# Designing a minibinder for a Blattabacterium cuenoti 4'-phosphopantetheinyl transferase family protein

Target sequence: MSRNKKKIFYDKNRKPFLMDPKKYISFSHSYERTAVAVSCSKIGIDIERVRTDKKIITIQQRFIRKDESIFILPNYEEDYLHIIWGIKESLYKLVGGLYYSFINHYKVSPFYLHKEDCVSCWIINNSHSQKFSAFYKKIENHYLVYIIDK

Starting binder, 72 residues: QKILERFGEIYIIIISENYLIQAVKRKKKKKKKKKGPKKEKEELKELFQEIIEEVVEYGAEKLDERQRRRRQ

Predicted starting complex, target first:
């Protein structure tokens, strides 16, 4: 009976879940690393390899808001972009893919790289907003970002 | 290589490709069925899924142990 609580199932949006209603899971895979998160709270996780071609810089206009670009330190531009991308990916996974626009639906509050490992972020829909705390860590050539909805 | 990471109410496990390859090899040694190219691809997917479920089970058990210690 309890053995099925640890089987992984997927919903119609391809979000993994457990039959145990008190546990949540999230996965992310990038190149040679896979991150697996398990929690008693809703979670979103993202891991992404830093590319040598720095493609994230060339596509930043697709996910960076104007009020986010103003706090990106020039000497750490790529690091900020990866963290902000990871936060928005993690928020997307947290809500099960409900909000599709990284510019219009997700906002990251200003933060100082490496002075803070906890970053405020928001899901925004019309006049509604919900605040979350995101955590990030660089692991060799990857950025790990996760969000816990407590 | 694998990294176990714990932050209060979350358990994060980071799995390297090498760890996955070695774990798949161990599971293949337990199987004695013959394989074609397409069936091998499907079996690899199943073996990877089994490994992920084992990692999830480990993390869930650690969370349950933490909850028990907090109440005591």
């Amino acid at each position: 009976m309890s053995r099925n609580k640890k089987k992984i199932f997927y919903d119609k949006n391809r979000k993994p879940f457990l039959m145990d209603p008190k546990k949540y899971i999230s996965f992310s895979h990038s190149y040679e690393r896979t991150a697996v998160a398990v929690s008693c709270s809703k979670i979103g996780i993202d891991i992404e390899r830093v590319r040598t071609d720095k493609k994230i810089i060339t596509i930043q206009q697709r996910f960076i808001r104007k009020d986010e670009s103003i706090f990106i330190l020039p000497n750490y531009e790529e690091d900020y972009l990866h963290i902000i991308w990871g936060i928005k990916e993690s928020l997307y996974k947290l809500v099960g893919g409900l909000y599709y626009s990284f510019i219009n639906h997700y906002k990251v509050s200003p933060f100082y790289l490496h002075k803070e490992d906890c970053v405020s972020c928001w899901i925004i829909n019309n006049s509604h907003s919900q605040k979350f705390s995101a955590f990030y860590k660089k692991i060799e050539n990857h950025y790990l970002v996760y969000i816990i909805d407590k | 290589q694998k990294i176990l990471e714990r932050f209060g109410e979350i358990y994060i496990i980071i799995i390297s490709e090498n760890y996955l390859i070695q774990a798949v090899k161990r599971k293949k040694k337990k199987k004695k069925k013959k394989k074609g190219p397409k069936k091998e691809k499907e079996e690899l997917k199943e073996l990877f899924q089994e490994i992920i479920e084992e990692v999830v089970e480990y993390g869930a058990e650690k969370l349950d142990e933490r909850q028990r210690r907090r109440r005591q």

The binder's second strand pairs with the target's sheet, with binder residues 11, 13 and 15 forming backbone hydrogen bonds to target V38, V36 and T34. Binder I10 and I12 face a hydrophobic patch around target I45, Y146 and I148. The binder's second helix lies across target I8, L18, I25 and F27 and reaches toward target K23.

Every structure and outcome here is computed, and none is measured. The starting binder is the first lead.

## E9M + I12M

Would ordering E9M + I12M give a better binder than the current lead?

Result: No, an equivalent one is predicted. Binder M9 loses the salt bridge to target K150 but keeps the backbone hydrogen bond to target S39. Binder M12 stays against target Y146, trading target I45 for A37 and L144. Methionine seems an adequate hydrophobic substitute. The lead stays.

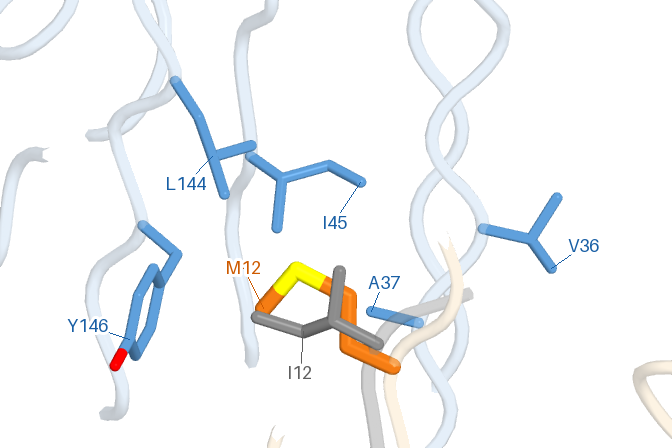
I12M near target A37, I45, L144 and Y146, with the old side chain gray, the new one orange and target residues blue. Dashes in these pictures mark polar contacts in a single prediction; only those that persist from model to model count as bonds in the text.

## Q1D + I14V + L63K

Is Q1D + I14V + L63K worth pursuing for binding?

Result: No, it is predicted to bind far worse, with no reliable pose. In the lead, binder Q1 has no steady contact, I14 rests on target R33, and L63 covers target K23, V38 and S39. A lysine near target K23 could be repelled, but the changes cannot be separated. All are dropped.

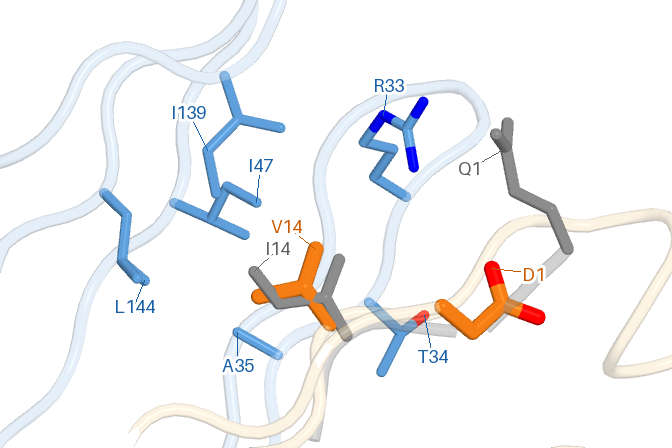
I14V and Q1D, with target R33, T34, A35, I47, I139 and L144.

## I52M

Is the predicted effect of I52M on affinity positive, negative or null?

Result: Positive. This helix position touches target F27 before and after, and flexible methionine may fit the aromatic ring better than branched isoleucine. Elsewhere, binder R6 gains target D117 and F135, and binder I12 gains target L144, while binder E5 loses its salt bridge to target K137. This design becomes the lead.

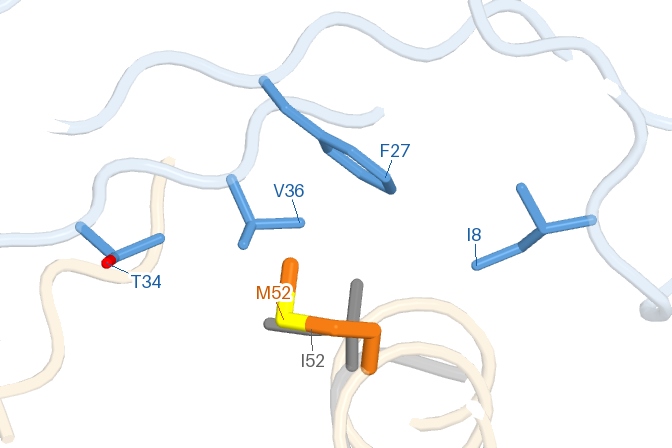
I52M among target I8, F27, T34 and V36.

## L4Q + I10L + I14N

With L4Q + I10L + I14N, does the binder become less sticky toward the target?

Result: Yes, it is predicted to be less sticky. Binder Q4 loses a faint contact. Binder L10 keeps target Y146 and I148 but exchanges target A37 and S39 for I43. Binder N14 only grazes target R33, and its polar amide may suit the nearby target I47 and I139 poorly. The lead stays.

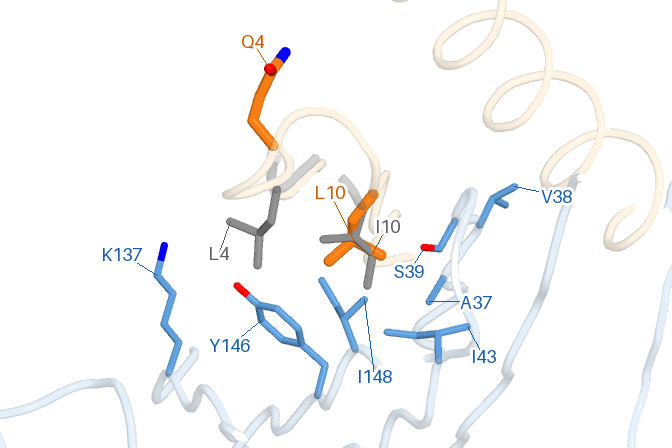
I10L and L4Q, with target A37, S39, I43, K137, Y146 and I148.

## I12E + E61Y + Q67M

In what direction, if any, would I12E + E61Y + Q67M move binding?

Result: Sharply downward in the prediction, with no dependable pose. Binder E61 and Q67 have little or no target contact in the lead, whereas I12 sits against target I45, L144 and Y146. Burying a charge there is the likeliest cause. None is kept.

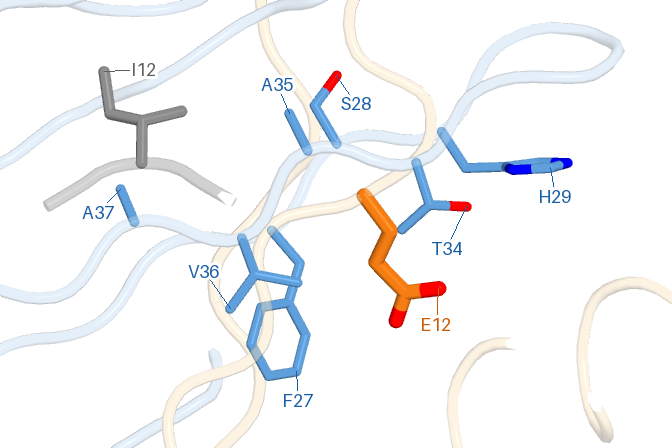
I12E laid onto the earlier design's pose, with target F27, H29, T34, A35, V36 and A37.

## I13R + E53A + D64L

Does I13R + E53A + D64L leave affinity intact?

Result: No, predicted affinity drops. Binder R13 keeps the backbone bond to target V36, but binder A53 loses target K7 and I8, and binder L64 loses the salt bridge to target K23. The pose shifts, and binder M52 leaves target F27. No single change can be blamed, and the lead stays.

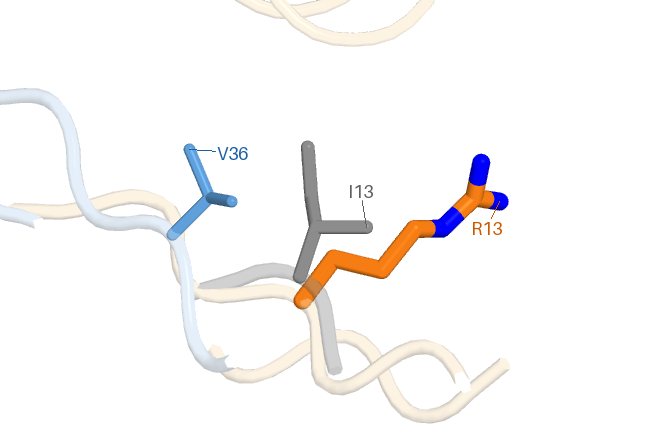
I13R beside target V36.

## V56A

Would ordering V56A give a better binder?

Result: No, a worse one is predicted. Binder V56 touches target L18, I25 and F27, while alanine reaches only I25. Removing two methyl groups probably leaves a gap in this hydrophobic cluster. Valine stays.

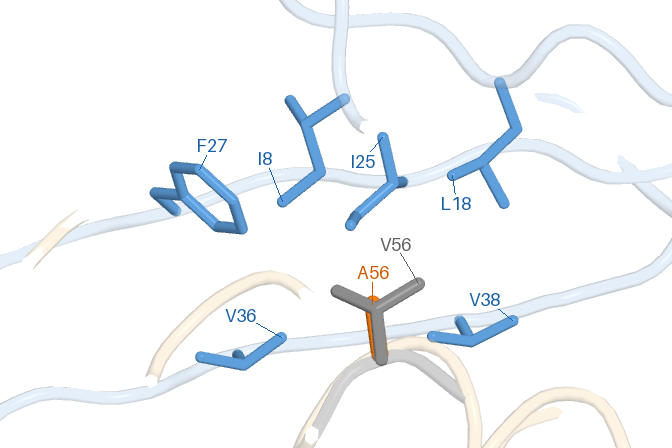
V56A among target I8, L18, I25, F27, V36 and V38.

## E17R + F48Y + E61N

Is E17R + F48Y + E61N worth pursuing?

Result: Yes, it is predicted to bind better. Binder R17 keeps the backbone bond and packing with target E32, and binder positions 48 and 61 show no steady contact before or after. Replacing a negative charge with a positive one beside target E32 may help, but the contacts do not explain the gain. All three enter the lead.

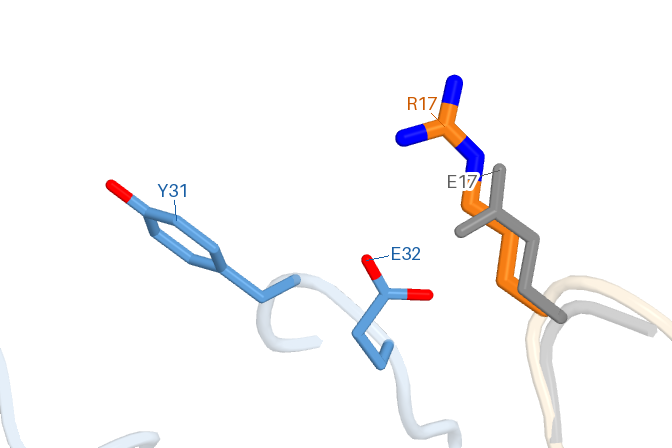
E17R beside target Y31 and E32.

## S16T

Is the expected effect of S16T on affinity positive, negative or null?

Result: Null. At the end of the binder's pairing strand, both residues merely brush target E32 and R33, so the extra methyl seems to add little. Serine stays.

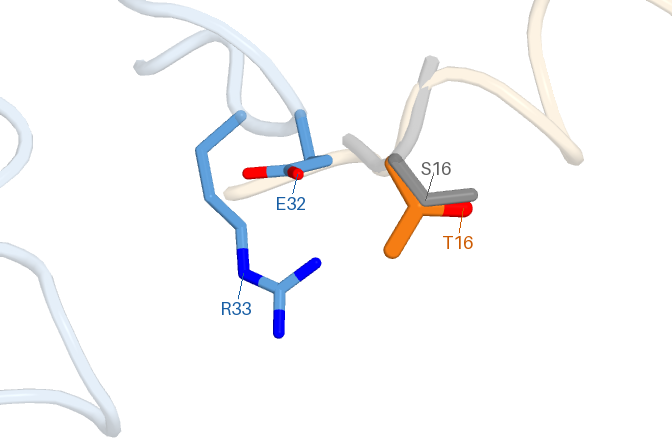
S16T near target E32 and R33.

## D64A

Does D64A make the binder less sticky?

Result: No, it is modelled as about equally sticky, although the salt bridge to target K23 disappears. Ion pairs at an interface's edge often contribute little because water competes for both charges. The lead keeps aspartate.

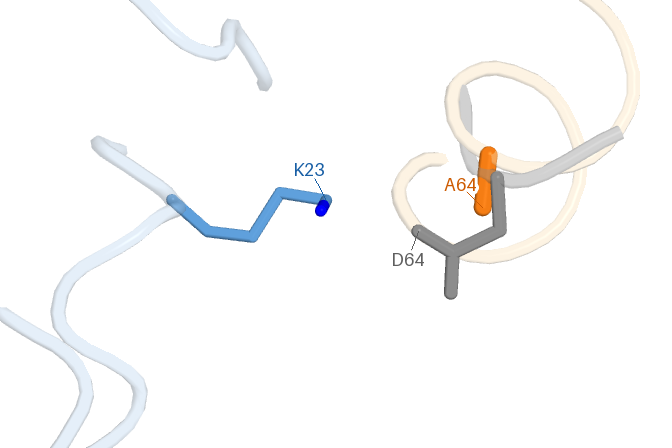
D64A near target K23.

## R17T + L20E

Which way, if any, would R17T + L20E move binding?

Result: Downward, by prediction. Binder T17 keeps the backbone bond to target E32 and adds hydrogen bonds to target H29 and T34, while binder E20 loses a light touch on target T34. Lost positive charge and added negative charge near target E32 may outweigh the new bonds. Neither change is kept.

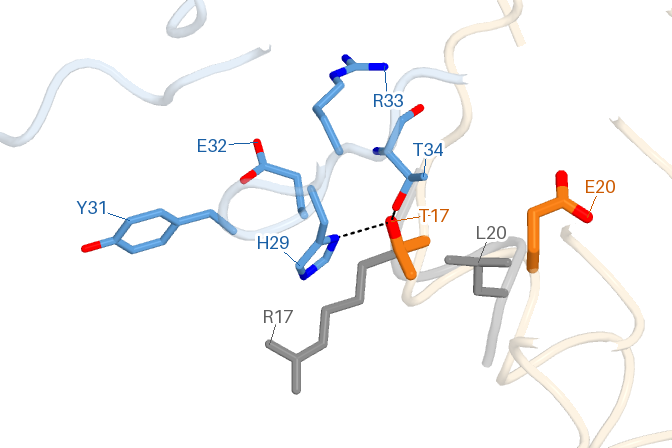
R17T and L20E, with target H29, Y31, E32, R33 and T34.

## Y11V + I15L

Does Y11V + I15L leave affinity where it is?

Result: No, predicted affinity increases. Both strand positions keep their backbone bonds, to target V38 and T34 respectively, and binder L63 gains target C40. Valine favors strand geometry and may steady the pairing, but the contacts explain little and neither change is tested alone. This design becomes the lead.

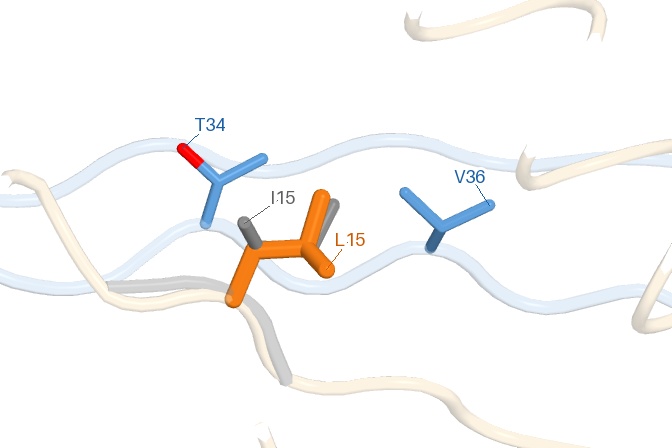
I15L beside target T34 and V36.

## E53D

Would ordering E53D give a better binder?

Result: No, an equivalent one is expected. The shorter acid keeps a hydrogen bond to the backbone of target I8 and adds one to that of K7, while its packing moves from target K7 and I8 to K6 and K7. Binder E57 loses target K6. The lead stays.

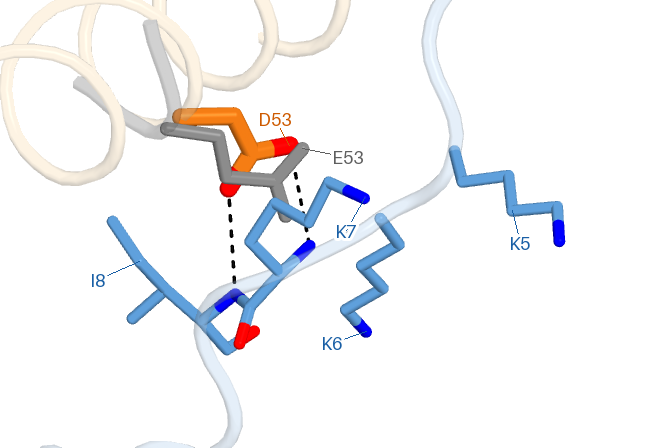
E53D beside target K5, K6, K7 and I8.

## L20F + A60S

Is L20F + A60S worth pursuing?

Result: Not for binding, which is predicted to be about unchanged. Binder F20 meets target T34 more fully than leucine does, and binder S60, like alanine, only skims target K23 and V38. Both positions appear peripheral, and neither change is kept.

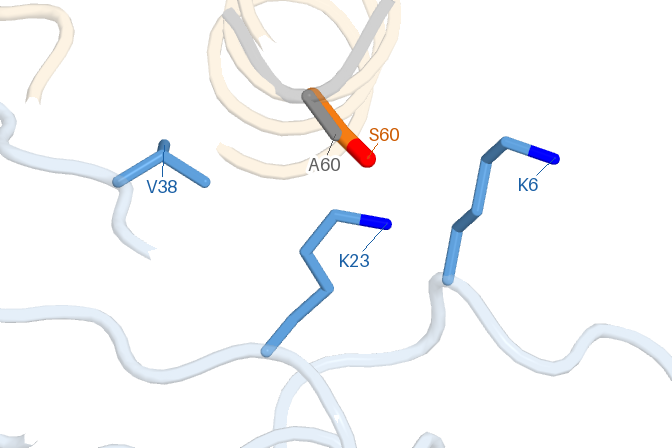
A60S near target K6, K23 and V38.

## L63S

Is the computed effect of L63S on affinity positive, negative or null?

Result: Negative. Binder L63 covers target K23, V38, S39 and C40, whereas serine only grazes K23 and C40. A small polar group probably leaves this surface uncovered. Leucine stays.

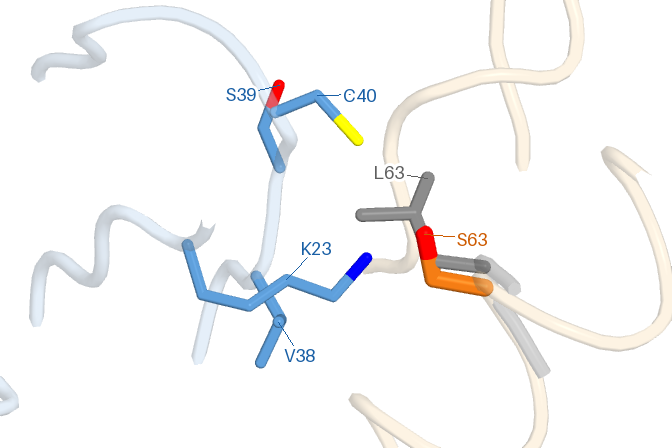
L63S near target K23, V38, S39 and C40.

## I10A + K29E + E57A

With I10A + K29E + E57A, does the binder become less sticky?

Result: No, it is predicted to be about as sticky. Binder A10 keeps target I148 but loses A37, S39 and Y146. Binder position 29 stays off the interface, and binder A57 still touches target K6. Binder I14 gains target A35, I47 and L144, which may compensate. The lead stays.

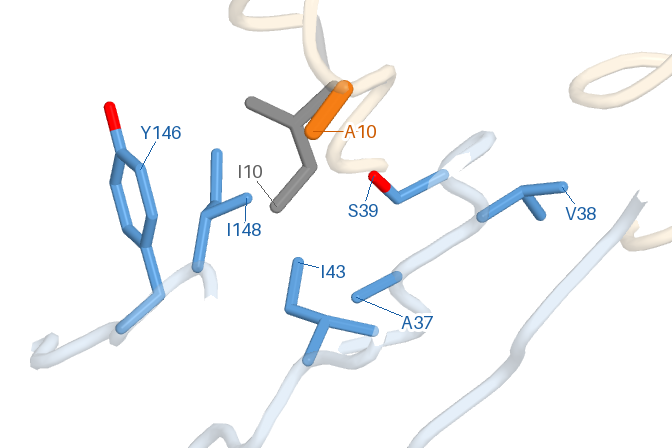
I10A among target A37, V38, S39, I43, Y146 and I148.

## E53L

In what direction, if any, would E53L move binding?

Result: Predicted binding stays put. Leucine gives up the hydrogen bond to the backbone of target I8 but lies against target K6 and I8. This target loop seems to accept nonpolar contact as readily as an acid. Glutamate stays.

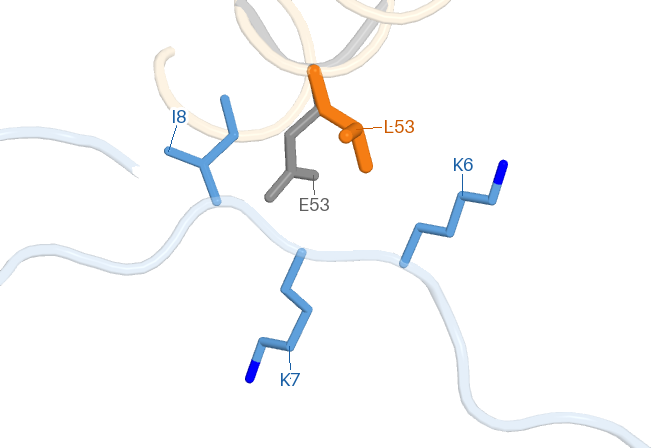
E53L beside target K6, K7 and I8.

## I12A + R17Y + E57M

Does I12A + R17Y + E57M leave affinity intact?

Result: No, predicted affinity drops steeply. Binder A12 loses target L144 and Y146 and hardly reaches I45. Binder Y17 keeps its contacts with target E32 but has no positive charge, and binder M57 moves from target K6 to K7. The emptied hydrophobic patch is a likely cause, though the other changes may contribute. None is kept.

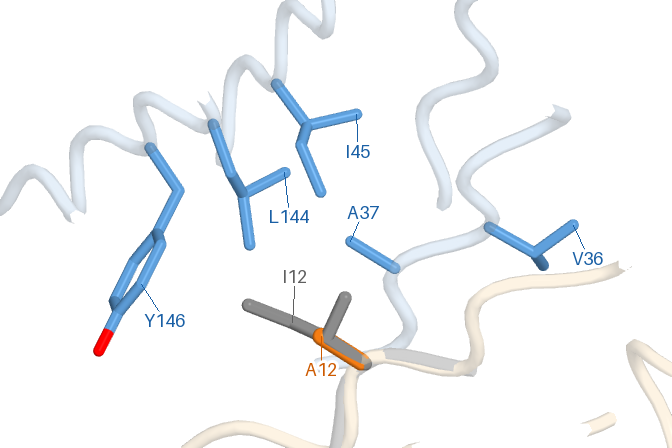
I12A among target V36, A37, I45, L144 and Y146.

## The final design

The best design carries Y11V + I15L + E17R + F48Y + I52M + E61N. It is predicted to bind far better than the start, with a confidently modelled interface. In this model, binder Y48 also touches and hydrogen-bonds to target H29.

Final sequence: QKILERFGEIVIIILSRNYLIQAVKRKKKKKKKKKGPKKEKEELKELYQEIMEEVVEYGANKLDERQRRRRQ

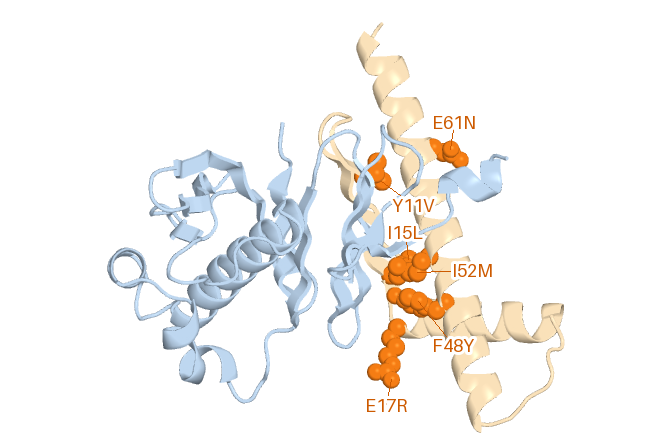
The final complex, with the target pale blue, the binder pale orange and side chains that differ from the start as orange spheres.

## What this target wants

The predictions favor a strand that pairs with target T34, V36 and V38, and a helix that covers the neighboring hydrophobic surface.

The clearest evidence comes from single changes in the binder's helix. The models prefer methionine to isoleucine at 52 against target F27, valine to alanine at 56 against target L18, I25 and F27, and leucine to serine at 63 against target V38 and its neighbors.

Evidence for the binder's strand and position 17 comes from combined changes. It favors isoleucine or methionine at 12, facing target Y146, and keeping isoleucine at 14. It also supports V11 with L15, and arginine at 17 beside target E32. Binder position 53 accepts glutamate, aspartate or leucine, and the salt bridge at 64 appears dispensable.

The predictions argue against shrinking binder positions 12, 56 or 63, and against putting charge at 12 or 63. Extra hydrogen bonds alone do not ensure better predicted binding.